Side-chain replacements in a nanobody against a BED-type domain-containing protein

Target sequence (possibly a single domain of the protein): MPSMTTSKVSRWDQHGREHTVHVSKSGVQRTLRCATCGWQKKAQFLPWLKAEEHLAEEHQATVDPTDS

Starting nanobody sequence: QVQLQESGGGLVQPGGSLRLSCAASGFTSSIEEMYWVRQAPGEGREWVSVIEIGDGSTYYADSVKGRFTIARDNVKNTLYLLMDSLKSDDTAVYYCAAVALDRRRNNGYIHWGQGTQVTVSS

Structure prediction before any mutation:
Amino acid sequence: MPSMTTSKVSRWDQHGREHTVHVSKSGVQRTLRCATCGWQKKAQFLPWLKAEEHLAEEHQATVDPTDS
Amino acid sequence: QVQLQESGGGLVQPGGSLRLSCAASGFTSSIEEMYWVRQAPGEGREWVSVIEIGDGSTYYADSVKGRFTIARDNVKNTLYLLMDSLKSDDTAVYYCAAVALDRRRNNGYIHWGQGTQVTVSS
Repeated sequence: MPSMTTSKVSRWDQHGREHTVHVSKSGVQRTLRCATCGWQKKAQFLPWLKAEEHLAEEHQATVDPTDS
Repeated sequence: QVQLQESGGGLVQPGGSLRLSCAASGFTSSIEEMYWVRQAPGEGREWVSVIEIGDGSTYYADSVKGRFTIARDNVKNTLYLLMDSLKSDDTAVYYCAAVALDRRRNNGYIHWGQGTQVTVSS
């Protein structure tokens, strides 16, 4: 069983709604899944950047009020 | 506060070499991956190389394979990009980036440096 690590990118839109892209890592493969719209993408490189870009572009979600 | 500071850019002739450095400080979360990304004038950002911190795996964009080497000095907490056989197409601002994971929420953050200019001019 390859080791599987899961994490996420969560950002909030101007109305305070949280949007999340889940990032799953299994070996070299990264799978991105947006919990808001069901968007999925396999990404070997730059998965975190792609997750942030999706949240900003599709959901206008760029804020994390817990980040400081 | 998390900081990434690049250095080592400059003007070099085609065929020349440069070593870029990226000093990382202020990280309290685990770093998952570190990247070199470049941006030429009027163009989007292009990834160059990535190192996975956990197992040390390295990857390169096809445009730089065989010419560039990514390396990390864990003692100095510094990321390097060794650039050989430079071409005019390599002219760009080079950015260091790091992905840190907040273990409490499993939430990921990308931190960017300020960039260092590399100019390859005949």

Residues are numbered sequentially along each chain, not by an antibody scheme. The site on the target has a polar side, where the Ser7 to Trp12 strand lies near the loop residues Asp64, Thr66 and Asp67, and a hydrophobic side, formed by Phe45 and Leu46 in a loop and Trp48 and Leu49 in a helix. In the starting design, binder residues Arg105 to Tyr109 of CDR3 meet the polar side, while Tyr35, Trp47, Tyr59, Val99, Ile110 and Trp112 cover the hydrophobic side. Binder Glu33 and Glu52 form salt bridges with target Arg30, and binder Glu52 also pairs with target Lys25.

All structures and binding effects described here are computed, and none is an experimental measurement. Each design is made from, and compared with, the best design so far.

1. Y109G in CDR3 lowers predicted affinity relative to the starting design. Binder Tyr109 hydrogen-bonds to target Asp64 and rests against Asp64 and Asp67. Glycine has no side chain to do either and may also loosen the loop; the complex is no longer modelled reliably.

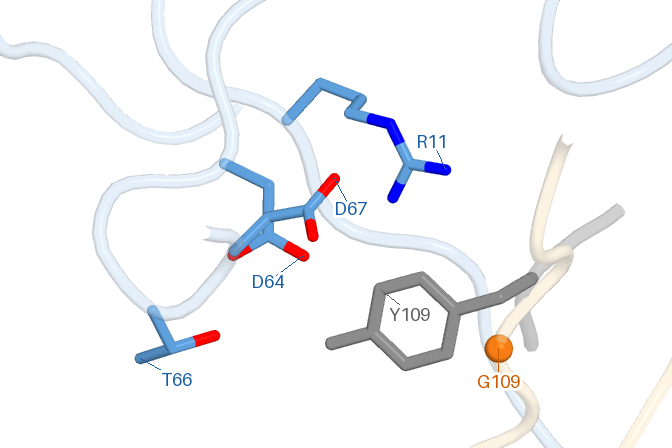
Y109G is shown with the old side chain in gray, the new residue in orange and target Arg11, Asp64, Thr66 and Asp67 in blue. These views use one predicted model apiece and draw its polar contacts as dashes; the description keeps to bonds found in a majority of the models.

2. With N107R in CDR3, predicted binding is weaker. Binder Asn107 sits against target Ser10 and hydrogen-bonds to its backbone and to Asp64. The variant's placement is uncertain, but arginine, despite a charge that complements Asp64, is probably too long to reproduce these close polar contacts.

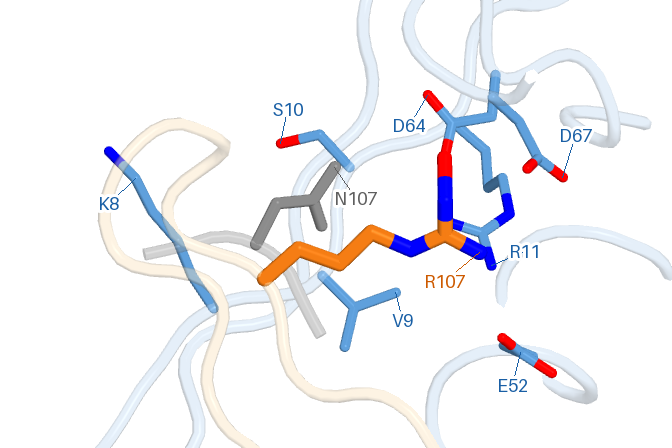
N107R is shown with target Lys8 to Arg11, Glu52, Asp64 and Asp67.

3. V99D in CDR3 raises predicted affinity and is carried forward. Aspartate lies against target Trp48, as valine does, while binder Leu101 loses its contact with target Ser7. These contacts do not explain the gain.

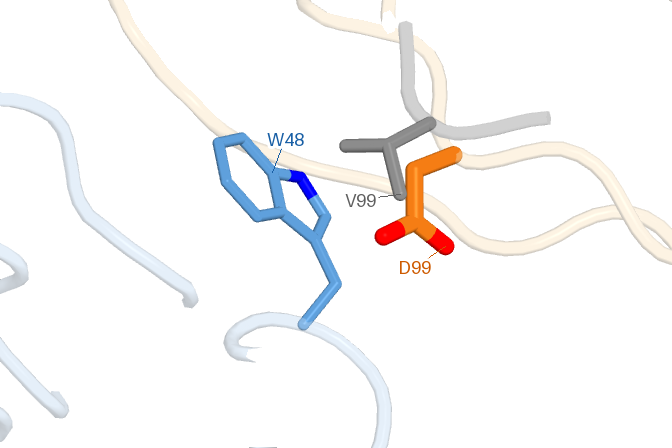
V99D is shown beside target Trp48.

4. When N107D and Y109P are combined, predicted affinity falls sharply. The replacements remove the amide that bonds to the target's Ser10 backbone and the ring that meets Asp64 and Asp67. No dependable complex emerges, and the effect of added charge cannot be separated here from that of proline.

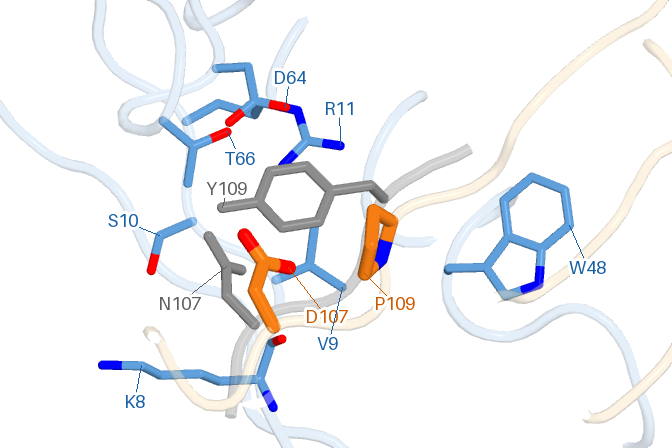
N107D and Y109P are shown with target Lys8 to Arg11, Trp48, Asp64 and Thr66.

5. Y109L reduces predicted binding. Leucine touches target Pro65 instead of Asp64 and Asp67, and its side chain cannot hydrogen-bond. Binder Glu33 gains a hydrogen bond to the target's Leu46 backbone and binder Val50 reaches Phe45, but these apparently do not make up for the tyrosine.

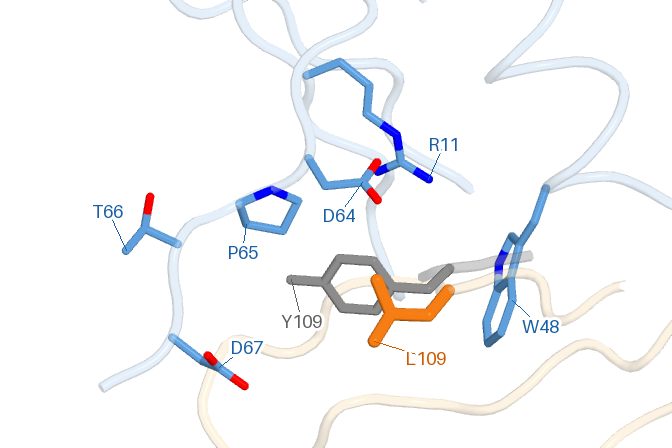
Y109L is shown with target Arg11, Trp48 and Asp64 to Asp67.

6. Predicted binding is much weaker with N107L and Y109H together. Leucine cannot keep the side-chain hydrogen bond from binder Asn107 to target Ser10, while histidine offers the target's Asp64 loop a smaller polar ring than tyrosine. The binding geometry is unresolved, and this design alone does not assign the loss to either replacement.

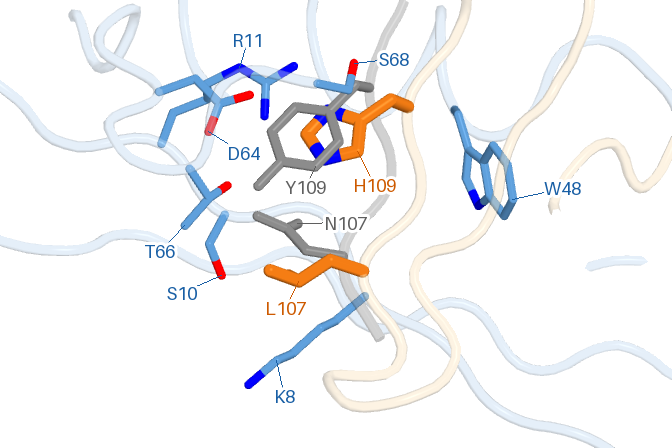
N107L and Y109H are shown with target residues including Ser10, Arg11 and Asp64.

7. N106D with N107D, both in CDR3, greatly reduces predicted affinity. The binder's asparagines hydrogen-bond to the target backbone at Thr6, Lys8 and Ser10, whereas the variant has no reliable placement. Aspartate is similar in size but lacks the amide hydrogen-bond donor, and adjacent negative charges may be unwelcome near the target's acidic loop.

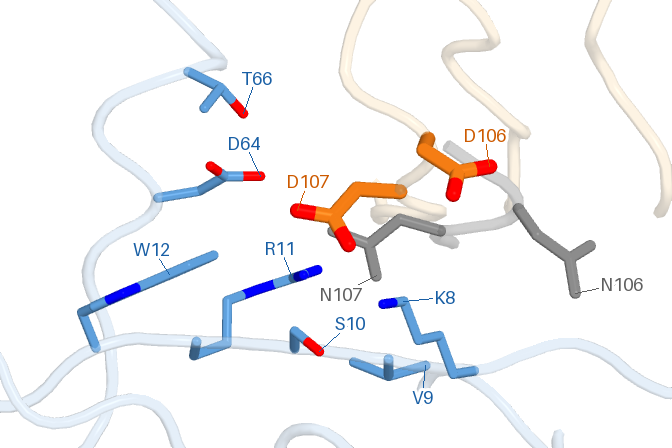
The N106D and N107D variant is laid onto the earlier design's pose, with target Lys8 to Trp12, Asp64 and Thr66.

8. E33F in CDR1 is expected to reduce affinity. It removes the salt bridge from binder Glu33 to target Arg30, and the resulting arrangement is uncertain. A bulky ring may fit poorly here, so the loss need not reflect the missing charge.

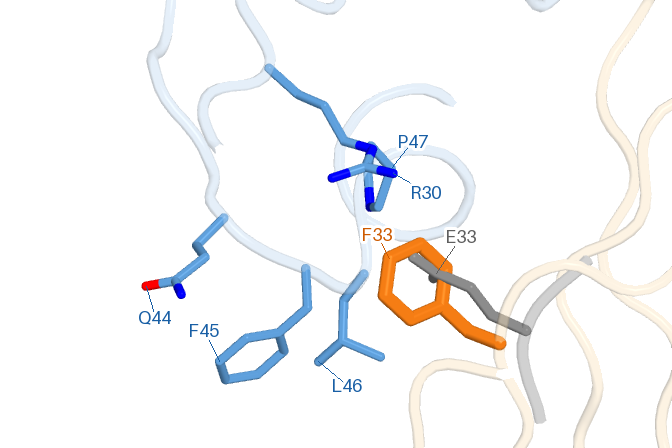
E33F is shown with target Arg30 and Gln44 to Pro47.

9. Predicted affinity falls with N106H. Histidine keeps the main-chain hydrogen bond with target Lys8 but loses the asparagine's bond to the Thr6 backbone and its contact with Ser7. The bond from binder Gly108 to target Arg11 also disappears, suggesting that the larger residue disturbs the neighbouring stretch of CDR3.

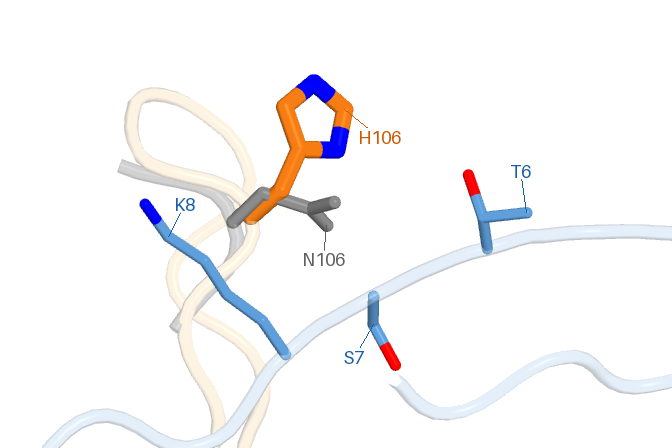
N106H is shown with target Thr6, Ser7 and Lys8.

10. E52A in CDR2 with G108F in CDR3 makes predicted binding far weaker. Alanine gives up the salt bridge to target Arg30, and phenylalanine adds bulk where the binder's glycine backbone bonds to target Lys8 and Arg11. Either could be responsible, and there is no trustworthy structure to distinguish them.

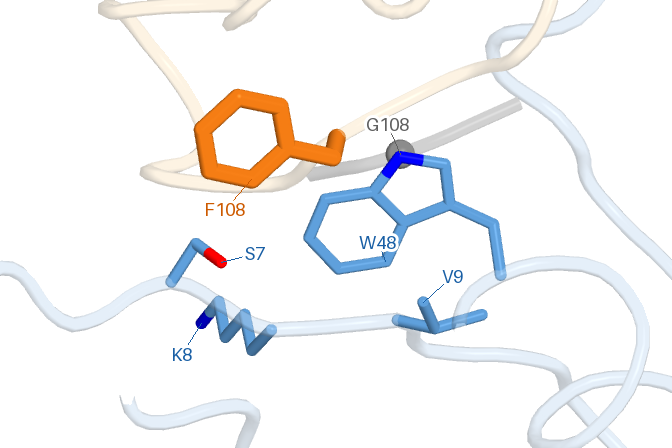
G108F is shown with target Ser7, Lys8, Val9 and Trp48.

11. A100V in CDR3 leaves predicted binding essentially unchanged. Alanine only grazes target Trp48; with valine, the binder backbone hydrogen-bonds to that residue, and binder Glu33 bonds to the target's Leu46 backbone. The new bonds bring no evident benefit, and the best design so far still carries V99D alone.

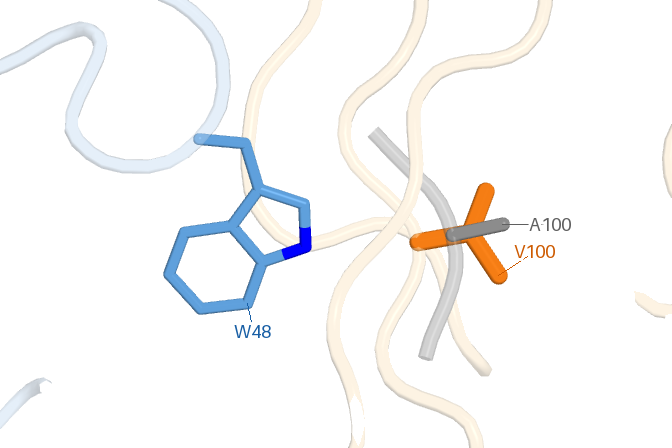
A100V is shown beside target Trp48.

12. N107D on its own causes a large fall in predicted affinity. The complex cannot be placed with confidence, plausibly because a carboxylate cannot donate a hydrogen bond to the target's Ser10 backbone and is repelled by nearby Asp64. This replacement could by itself account for the large losses in designs 4 and 7.

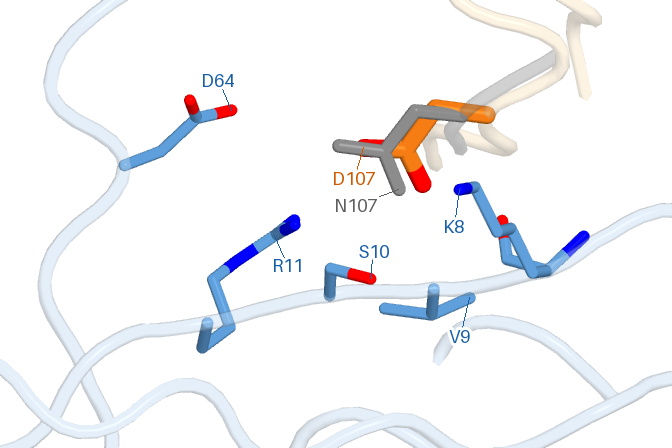
N107D is shown with target Lys8 to Arg11 and Asp64.

13. Y109I weakens predicted binding. The tyrosine's contacts with target Asp64 and Asp67 give way to a poorly defined interface. Together with the leucine result, this suggests that aliphatic bulk is no substitute for a polar ring beside the acidic loop.

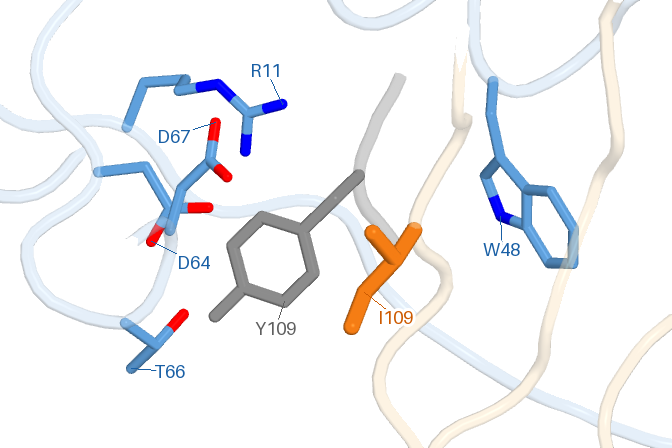
Y109I is shown with target Arg11, Trp48, Asp64, Thr66 and Asp67.

14. Predicted binding is reduced by Y109L with I110M, both in CDR3. Leucine again trades target Asp64 and Asp67 for Pro65, and methionine keeps the isoleucine's contact with target Leu49 but not those with Trp48 and Glu52. Binder Val50 shifts from target Leu46 to Phe45, and binder Tyr35 gains contact with Phe45 and a hydrogen bond to the Leu46 backbone. Because Y109L alone is also unfavorable, the effect of methionine is unclear.

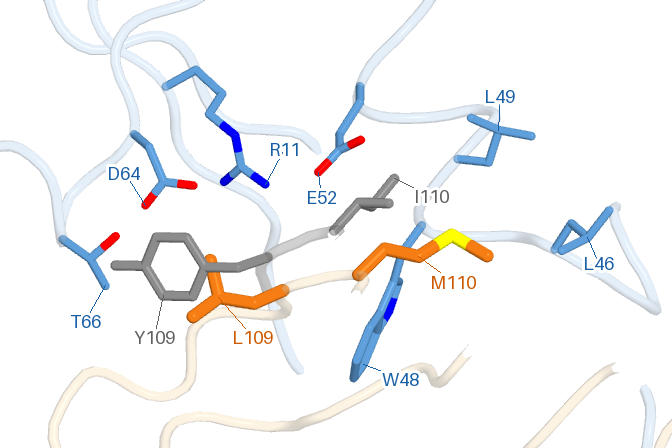
Y109L and I110M are shown with target residues including Trp48, Leu49, Glu52 and Asp64.

15. With E33V and A100F, predicted affinity rises, and both join V99D in the best design so far. Valine gives up the salt bridge and only brushes target Arg30, while phenylalanine, like alanine, scarcely meets Trp48. Binder Tyr35 gains contact with target Phe45 and a hydrogen bond to the Leu46 backbone, binder Val50 moves from Leu46 to Phae45, and binder Ile110 loses target Trp48 and Glu52. The benefit may be indirect, but similar shifts occur in design 14, so they do not fully explain it, and neither replacement can be credited alone.

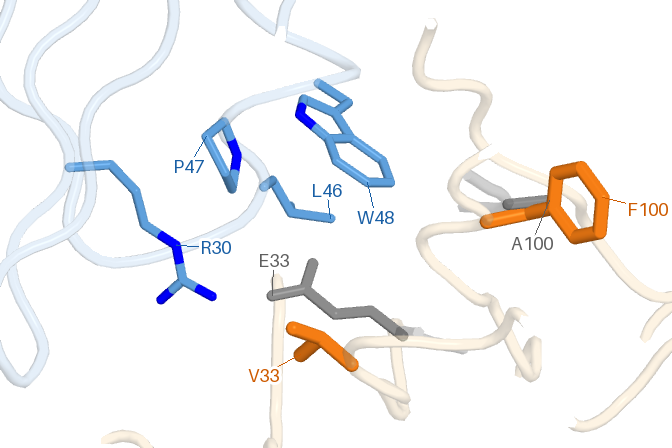
E33V and A100F are shown with target Arg30, Leu46, Pro47 and Trp48.

16. L101Y in CDR3 is expected to enhance affinity and is also carried forward. Tyrosine retains the leucine's contact with target Trp48, reaches Ser7 and hydrogen-bonds to the Lys8 backbone. Binder Asn106 now leans against Lys8 but loses its backbone-to-backbone bond with it. A ring tipped with a hydroxyl seems well suited to spanning the hydrophobic and polar sides of the site.

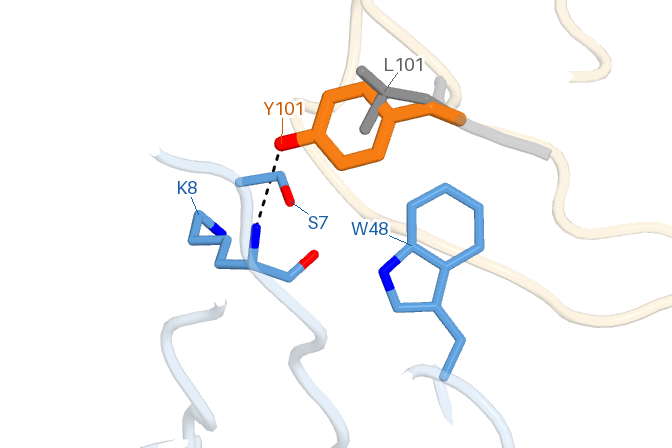
L101Y is shown with target Ser7, Lys8 and Trp48.

17. Predicted affinity drops steeply with N107F. In the best design so far, binder Asn107 nestles against target Ser10 and hydrogen-bonds to its backbone, to Arg11 and to Asp64. A phenyl ring can make none of these bonds and probably crowds the space, although the variant's geometry is in doubt.

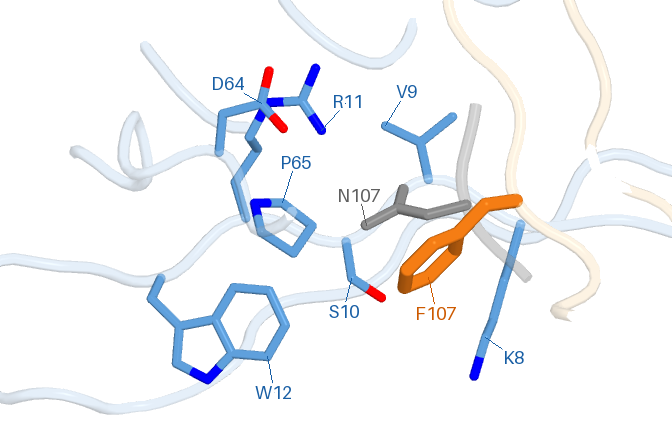
N107F is shown with target Lys8 to Trp12, Asp64 and Pro65.

18. With Y109H, predicted binding is about the same, and tyrosine is retained. Tyrosine lies against target Arg11 and hydrogen-bonds to Asp64; histidine bonds to both and contacts Asp64 and Asp67. Either polar ring appears to serve. This points to N107L as the likelier cause of the loss in design 6, although the two backgrounds differ.

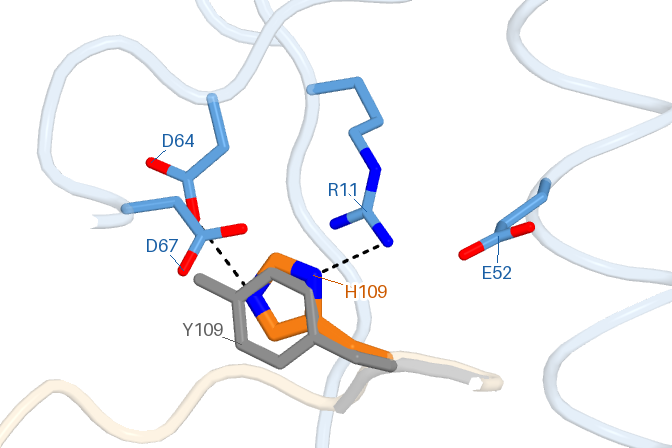
Y109H is shown with target Arg11, Glu52, Asp64 and Asp67.

The best design overall is design 16, which carries E33V, V99D, A100F and L101Y. Its predicted binding is much stronger than that of the starting design, and its interface is modelled with confidence.

Final nanobody sequence: QVQLQESGGGLVQPGGSLRLSCAASGFTSSIEVMYWVRQAPGEGREWVSVIEIGDGSTYYADSVKGRFTIARDNVKNTLYLLMDSLKSDDTAVYYCAADFYDRRRNNGYIHWGQGTQVTVSS

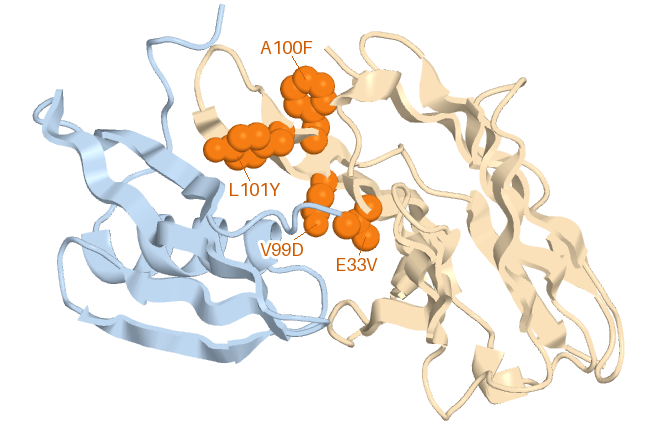
The whole final complex is shown with the target in pale blue, the binder in pale orange and the side chains of E33V, V99D, A100F and L101Y as orange spheres.

On the polar side of this target, the predictions favor a CDR3 that hydrogen-bonds to the Ser7 to Arg11 stretch and the Asp64 loop. Binder position 107 is best served by the small neutral amide of asparagine: arginine lowers predicted affinity, and aspartate and phenylalanine lower it greatly. Position 106 prefers asparagine to histidine. Position 109 calls for a ring that can bond to target Asp64, either tyrosine or histidine, rather than glycine or an aliphatic residue. Binder Gly108 contributes backbone hydrogen bonds and binder Glu52 pairs with target Arg30; keeping both is prudent, although they are only ever replaced together.

On the hydrophobic side, the favored design covers target Phe45 with binder Tyr35, Trp47, Val50 and Tyr59, target Leu46 with Tyr35, and target Leu49 with Ile110 and Trp112, though most of these positions are untested. Beside target Trp48, the predictions prefer aspartate to valine at binder position 99, for reasons the contacts leave open, and favor a tyrosine at 101 that also reaches the strand. Binder Val33 and Phe100 are favored as a pair despite little direct contact, so the salt bridge at position 33 appears dispensable in that setting, although phenylalanine there is disfavored. Above all, the predictions argue against adding charge or bulk at position 107 and against losing the polar ring at 109.